# Reviewing an antibody Fv against a Serratia helix-turn-helix protein

The target is a helix-turn-helix domain-containing protein from Serratia, possibly just one domain of it.

Target sequence: MNTFRCCINQLAKERGITIKQIAQRIGVSRSTAVRMMNSDALSQSGRQMFAIAVGVTLKDINEICRMIDEMEGDFKKGDNHGH

Starting Fv: VH: QVQLQQSGAELVKPGASVKLSCKASGYTFTYYYFYWVKQRPGQGLEWIGEIFHLSETTNFNEKFKSKATLTVDKSSSTAYMQLSSLTSEDSAVYYCTRRRQDGYWGQGTLVTVSA VL: DIQMTQSPASLSVSVGETVTITCRASENIDDNLAWYQQKQGKSPQLLVYAADNLADGVPSRFSGSGSGTQYSLKINSLQSEDFGSYYCQHYGLTSSTFGGGTKLEIK

In silico complex, binder last:
């Protein structure tokens, strides 16, 4: 799963909001919001729109994404060591 | 499984302060929102405020802004609420919670303010 | 500040009946509303979030509905374990308000 999507999904769970509500706050359809979240090419301004929609800063998003990437790196190290 | 474990009951005198704790376990990320709720005996729920674990940003119900101080310890995934200048109106059960889709609530901490 | 007016304050009903509890917000809250059940001596438990999304593990006899300023919790075919207090909650990005609660008593 894309790191940005993982971050937004977790924040949505913490805030009790749905992807439909995020899409409404951004001003796009639900399917467009999902496509944006899955994009490897989402701009910083696009990321900022999601940050606002879930009530955090872009700096918060970037730090959470870094933490998620560190966890995935740890899992890959463990898998490689076991193989 | 995520759990919220709150500190034990407090019996305190008017004018004192008390510091309540709420420890999150079973969750590895440090970007929790901790929400605090007051319930006086036989009364409804009141939202006190929130703290974002990562940035330590707080938002308060204006009624509690001068009463409550929210902090976190990132290394232990523990949130704290300090209640100051206690009066009988502060006698209540205090809950910590992480809302929302999952509905995680602590077991509550009883604070009794008695002369 | 958003005010939440919850009604009724109490209700006495029989097992098998259908119950509707309502909350009115002083302004549009854009479906940012949760419902909780609290049994005596216990922590509140989430039933519904985002107006109409049932929380995991909550029986399908519970449902939320509404939009704008008017929201409802419906309990179809009431069970004996459903007695207790019910609260709505508006939750914004920086603030939150609970309704006054509804005490549900089973005859």
């Amino acid at each position: 799963m894309n790191t940005f999507r993982c971050c937004i999904n977790q924040l949505a769970k913490e805030r009790g909001i749905t992807i439909k509500q995020i899409a409404q706050r951004i001003g796009v359809s639900r399917s467009t919001a999902v496509r944006m979240m899955n994009s490897d090419a989402l701009s910083q301004s696009g990321r900022q729109m999601f940050a606002i929609a879930v009530g955090v800063t872009l700096k918060d998003i970037n730090e959470i994404c870094r933490m998620i990437d560190e966890m995935e790196g740890d899992f890959k190290k463990g898998d490689n060591h076991g193989h | 499984q995520v759990q919220l474990q709150q500190s034990g009951a407090e019996l305190v005198k008017p004018g004192a302060s008390v510091k309540l704790s709420c420890k999150a376990s079973g969750y590895t990320f440090t970007y929790y929102y901790f929400y605090w709720v007051k319930q006086r005996p036989g009364q409804g729920l009141e939202w006190i405020g929130e703290i974002f674990h990562l940035s330590e940003t707080t938002n308060f119900n204006e009624k509690f802004k001068s009463k409550a101080t929210l902090t976190v310890d990132k290394s232990s995934s523990t949130a704290y609420m300090q209640l100051s200048s206690l009066t009988s109106e502060d006698s209540a059960v205090y809950y910590c919670t992480r809302r929302r889709q999952d509905g995680y609530w602590g077991q509550g901490t009883l604070v009794t303010v008695s002369a | 500040d958003i005010q939440m007016t919850q009604s009724p304050a109490s209700l006495s009903v029989s097992v098998g009946e259908t119950v509707t509890i309502t909350c009115r917000a002083s302004e549009n809250i854009d479906d940012n509303l949760a419902w909780y059940q609290q049994k005596q001596g216990k922590s509140p438990q989430l039933l519904v979030y985002a107006a109409d999304n049932l929380a995991d593990g909550v029986p399908s006899r519970f449902s939320g509905s509404g939009s704008g300023t008017q929201y409802s919790l419906k309990i179809n075919s009431l069970q004996s374990e459903d007695f207790g207090s019910y609260y709505c909650q508006h939750y914004g990005l920086t603030s939150s308000t609970f309704g006054g609660g509804t005490k549900l008593e089973i005859k």

Numbering is sequential along each chain. Binder residues are marked heavy or light, and all others are the target's.

The site spanned a helix from Gln10 to Arg15, the following loop at Gly16, polar Gln21 and Arg25, a patch from Val54 to Val56, and a helical face including Ile64 and Met67. All structures and changes in binding here were predicted, and none was measured. Each step was compared with the baseline, the best design so far, and its swaps were carried forward only if it became the new baseline.

## 1. Light L93T

The predicted outcome of light L93T was a loss of engagement. In CDR-L3, threonine preserved the backbone hydrogen bond to Arg15 but gave up leucine's packing on Val54 and Gly55. The shorter, more polar side chain probably left that patch uncovered.

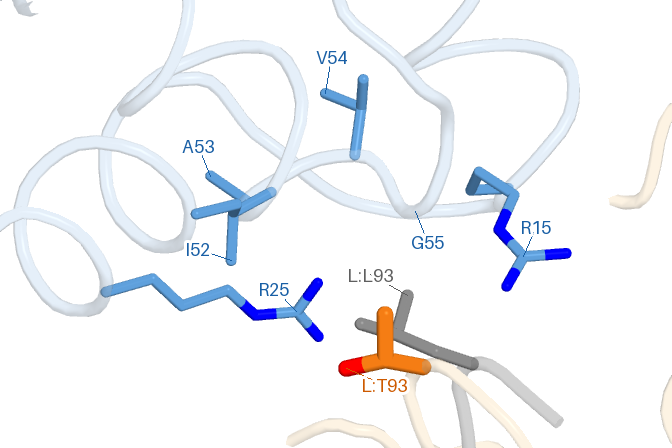
Light L93T near Arg15, Val54 and Gly55, with the old side chain gray, the new one orange and target residues blue. Here and below, any dashes link polar atoms that lie close in one sampled model; the text goes by what most predictions agree on, which may be fewer bonds.

## 2. Heavy Y33L

The binder bearing heavy Y33L was predicted to engage less tightly than the baseline. The CDR-H1 tyrosine had hydrogen-bonded to Arg15 and the Gly55 backbone and rested against Val56. Leucine lay against Glu14 and Arg15, with a backbone bond to Glu14, but apparently lacked the reach to span the site.

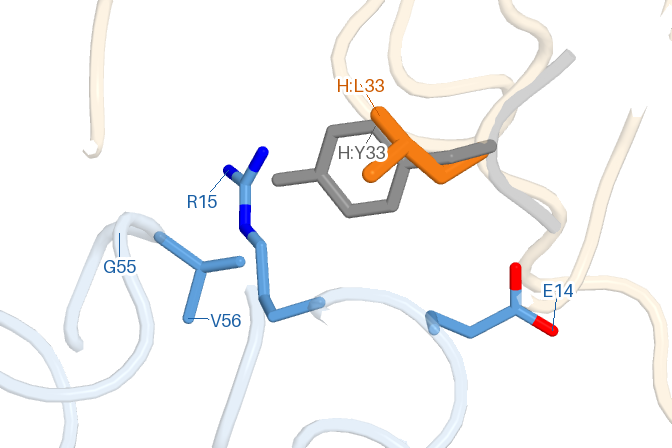
Heavy Y33L beside Glu14, Arg15, Gly55 and Val56.

## 3. Heavy Y31W and light L93W/T94D

Heavy Y31W with light L93W/T94D seemed to disfavor complex formation in the model. Both tryptophans touched more of the target: heavy Trp31 added Met67, and light Trp93 added packing on Arg15, Ile17, Arg25 and Ala53. Light Asp94 made no lasting contact, and heavy Tyr33 lost its bond to Gly55. Broader contact did not pay, though no single swap could be blamed.

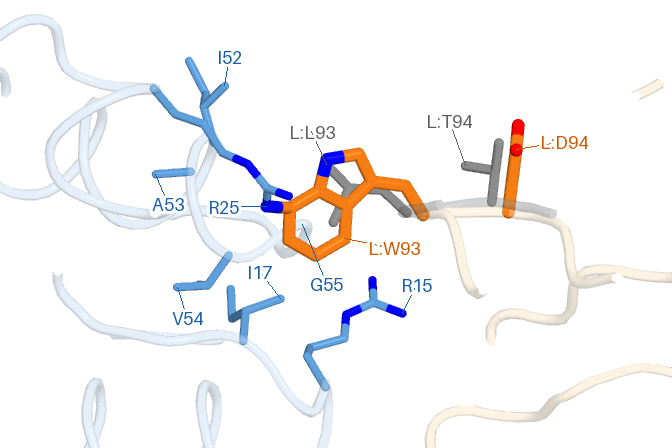
Light L93W/T94D near Arg15, Ile17, Arg25 and Val54.

## 4. Heavy Y31G and light D30N/D31Y

Predicted engagement remained about steady with heavy Y31G and light D30N/D31Y. Glycine surrendered tyrosine's packing on Gln10, Leu11 and Ile64, while heavy Phe29 picked up Ile64, perhaps compensating. In CDR-L1, light position 30 traded a backbone bond to Gln21 for a hydrogen bond to Gln24, and light Tyr31 only grazed Gln21.

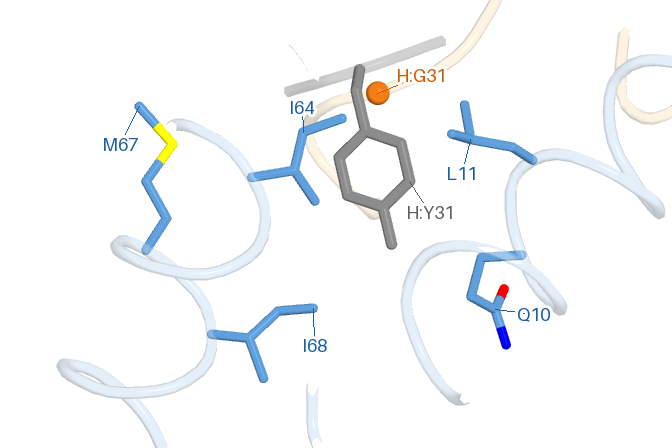
Heavy Y31G facing Gln10, Leu11 and Ile64.

## 5. Heavy L54R and light Y49F

The computed result of heavy L54R with light Y49F was weaker engagement. The CDR-H2 arginine formed a salt bridge with Glu63 but abandoned leucine's packing on Asp60, Glu63 and Ile64. Light framework position 49 stayed peripheral. Plausibly, an ion pair was poor payment for a nonpolar fit.

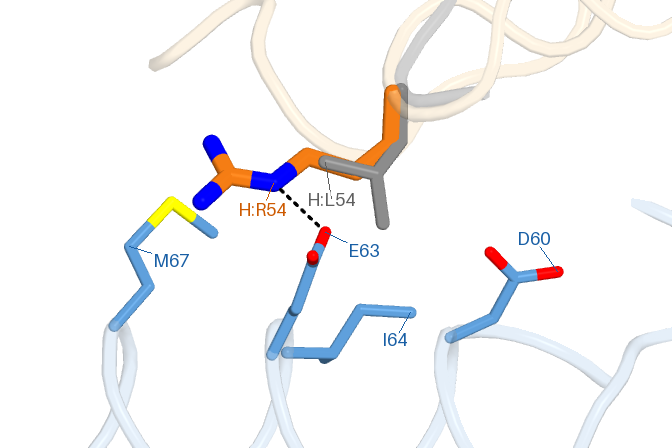
Heavy L54R beside Asp60, Glu63 and Ile64.

## 6. Heavy F29Y/Y32F

The binder bearing heavy F29Y/Y32F was predicted to engage more tightly and became the baseline. Heavy Tyr29 stayed on Met71, while heavy Phe32 settled against Glu14, which tyrosine had only brushed. Heavy Tyr31 also reached Ile68, and heavy Arg99 met Lys13. Together the swaps may have seated CDR-H1 more snugly.

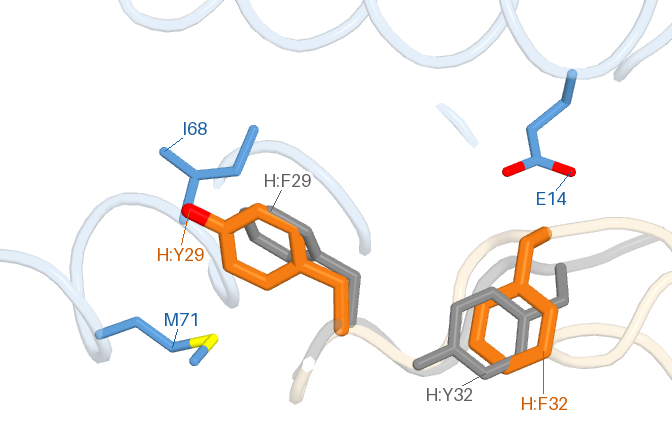
Heavy F29Y/Y32F with Glu14, Ile68 and Met71.

## 7. Heavy E50D/R99T

Heavy E50D/R99T seemed to leave modelled complex formation largely unaffected. The shorter heavy Asp50 lost the salt bridge to Arg15. In CDR-H3, threonine replaced arginine's salt bridge to Glu14 with a hydrogen bond and dropped a bond to Gln10. Removing a positive charge near Lys13, which now paired with heavy Asp102, may have offset those losses.

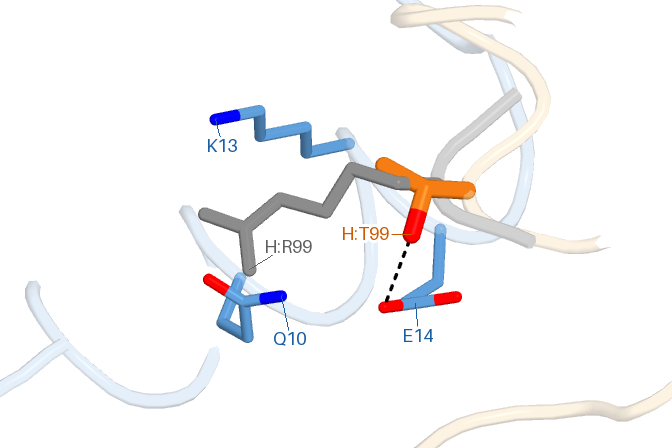
Heavy R99T near Gln10, Lys13 and Glu14.

## 8. Heavy T30H/Y35F

Predicted engagement fell sharply with heavy T30H/Y35F. Heavy His30 still lay against Met67, but phenylalanine lacked the hydroxyl that had bonded to the Glu14 backbone. Heavy Arg99 also lost its backbone bond to Glu14. The missing hydroxyl was the likelier cause, although it was not tested alone.

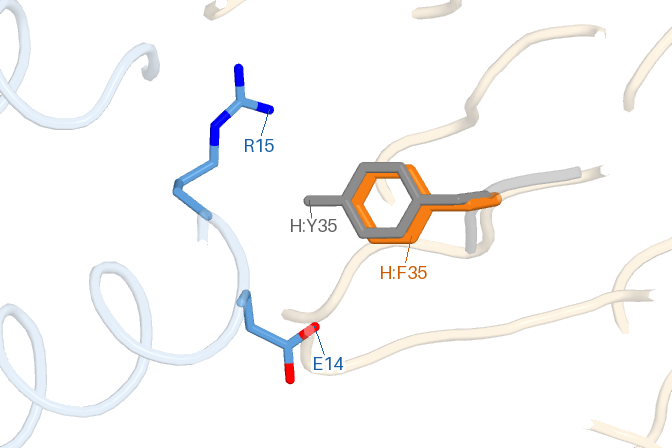
Heavy Y35F beside Glu14 and Arg15.

## 9. Heavy Y33W

The predicted outcome of heavy Y33W was an improvement, and it became the baseline. Tryptophan gave up hydrogen bonds to Glu14 and Gly55 but spread across Leu11, Glu14, Arg15 and Val56. Taken with the leucine result, this suggested that the position rewarded a broad aromatic face.

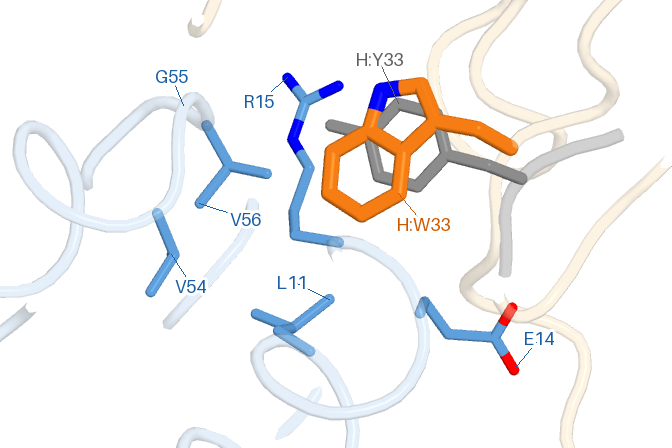
Heavy Y33W among Leu11, Glu14, Arg15 and Val56.

## 10. Heavy R100I

The binder bearing heavy R100I was expected to engage about as tightly as the baseline. Isoleucine lost arginine's hydrogen bond to the Arg15 backbone but retained the main-chain bond with Glu14 and the packing on Arg15 and Gly16. The charge at this CDR-H3 position appeared dispensable.

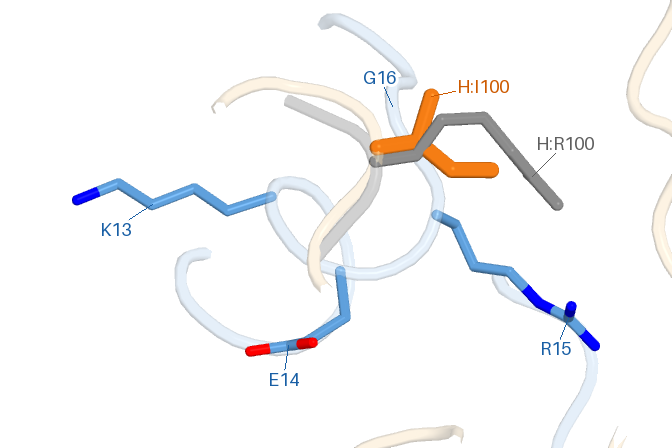
Heavy R100I against Glu14, Arg15 and Gly16.

## 11. Heavy Y27N/Y35R/S55V

Heavy Y27N/Y35R/S55V seemed to disfavor the modelled complex. Heavy Arg35 maintained the bond to the Glu14 backbone but brought a positive charge close to Arg15, a possible source of repulsion. The other two positions had little or no target contact. Nearby rings also rearranged, with heavy Phe32 gaining contacts as heavy Tyr31 and Phe52 lost some.

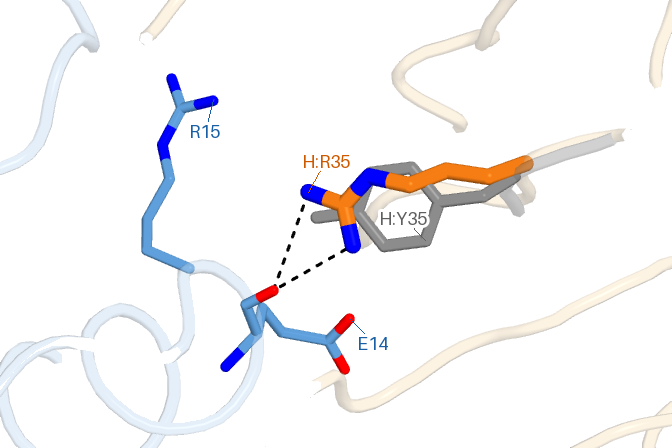
Heavy Y35R near Glu14 and Arg15, with the old binder laid onto the new pose.

## 12. Heavy Y29V/F52N

Computed engagement faded markedly with heavy Y29V/F52N. Valine still touched Met71, but asparagine could not reproduce the CDR-H2 phenylalanine's packing on Leu11, Val56 and Asp60. Heavy Tyr31 also lost its hold on Gln10, Ile64 and Ile68. Removing both rings probably undermined the nonpolar part of the interface.

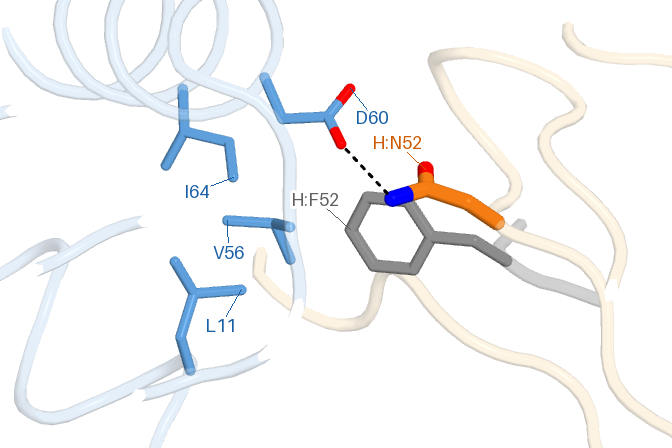
Heavy F52N facing Leu11, Val56 and Asp60.

## 13. Heavy W33Y/R100F

The predicted effect of heavy W33Y/R100F was a loss. Tyrosine made hydrogen bonds to Glu14 and Arg15 but no longer covered Leu11 or Val56, consistent with step 9. Heavy Phe100 lay along Glu14 to Gly16 without arginine's hydrogen bonds, and heavy Arg99 let go of Glu14, so either swap could have contributed.

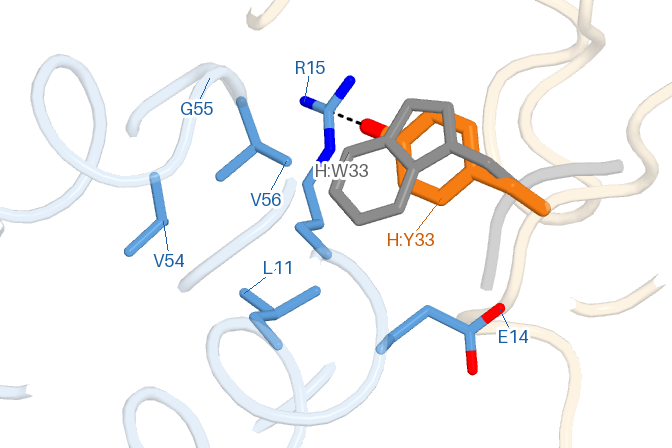
Heavy W33Y among Leu11, Glu14, Arg15 and Val56.

## 14. Heavy H53L/R99N/Q101K

The binder bearing heavy H53L/R99N/Q101K was predicted to engage more tightly and became the baseline. Heavy Asn99 kept the backbone bond and packing with Glu14 while shedding the salt bridge and the contacts with Gln10 and Lys13. Heavy Lys101 met Lys13 as glutamine had, and heavy Leu53 stayed off the target. These contacts did not explain the gain.

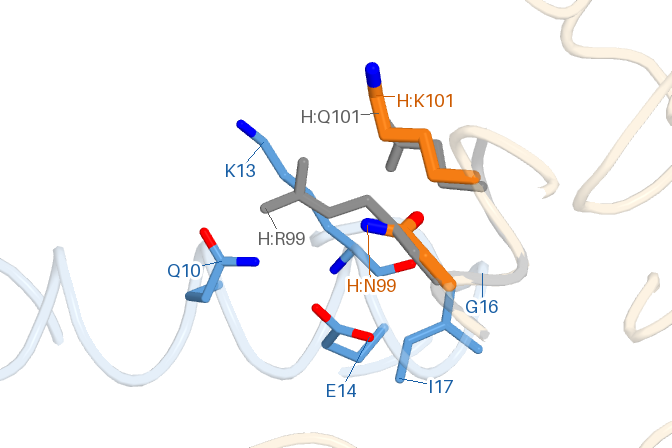
Heavy R99N/Q101K near Gln10, Lys13 and Glu14.

## 15. Heavy Y31V/L54F/N99R

In the model, heavy Y31V/L54F/N99R strongly disfavored complex formation. Valine exchanged Gln10 and Met67 for Leu11 and Phe75, and phenylalanine also lost Met67. The restored heavy Arg99 sat near the like charge of Arg15 and no longer held Glu14, while heavy Tyr29 and Arg100 lost their bonds to Glu14 too. That collective retreat may explain the drop, but no swap was isolated.

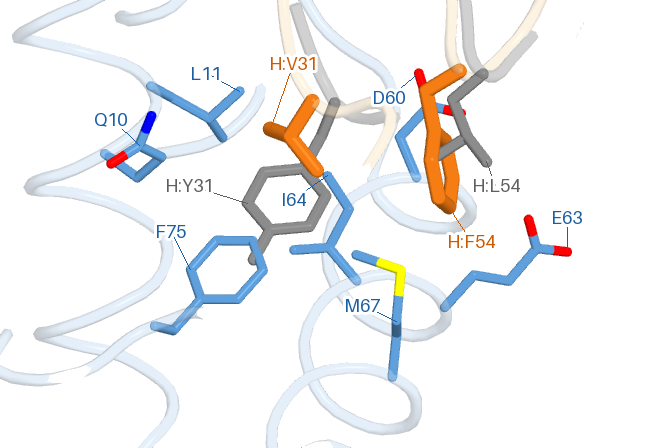
Heavy Y31V/L54F beside Gln10, Leu11, Glu63, Ile64 and Met67.

## The resulting design

The best design came from step 14 and carried heavy F29Y/Y32F/Y33W/H53L/R99N/Q101K, with the light chain unchanged. It was predicted to bind far better than the start, through a confidently modelled interface.

Final Fv: VH: QVQLQQSGAELVKPGASVKLSCKASGYTYTYFWFYWVKQRPGQGLEWIGEIFLLSETTNFNEKFKSKATLTVDKSSSTAYMQLSSLTSEDSAVYYCTRNRKDGYWGQGTLVTVSA VL: DIQMTQSPASLSVSVGETVTITCRASENIDDNLAWYQQKQGKSPQLLVYAADNLADGVPSRFSGSGSGTQYSLKINSLQSEDFGSYYCQHYGLTSSTFGGGTKLEIK

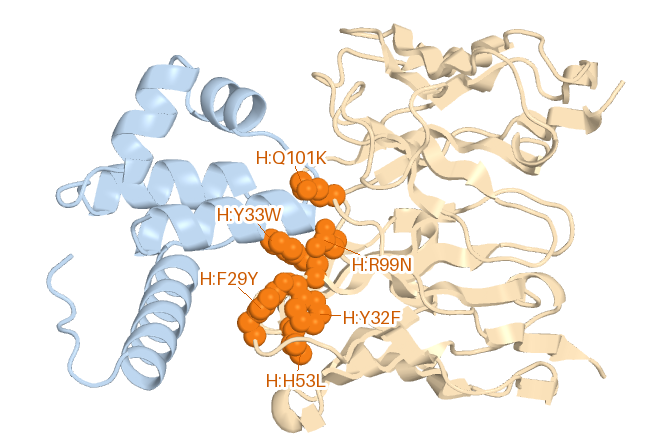
The final complex, with the target pale blue, the binder pale orange and side chains that differ from the start as orange spheres.

## What this target wants

The predictions favored aromatic cover over Leu11, Arg15 and Val56, supplied by heavy Trp33 and Phe52. Tryptophan at heavy 33 was the only gain traced to a single swap. Leucine suited both light 93, by Val54, and heavy 54, on the Ile64 helix. Heavy Tyr29 and Phe32 helped as a pair.

Glu14 was the polar hub. The favored design bonded its backbone through heavy Tyr35, paired its charge with heavy Arg98, and ran the CDR-H3 main chain alongside it and Lys13. Heavy Glu50 paired with Arg15, while light Asn32 bonded to Gln21 and Arg25 and light Tyr91 to Gly16. Heavy 99 accepted small polar residues, and heavy 100 tolerated isoleucine.

The predictions argued against leucine at heavy 33 and threonine at light 93. On the less direct evidence of combined swaps, they also discouraged replacing heavy Tyr35, putting polar residues at heavy 52 or 54, and adding positive charge beside Arg15.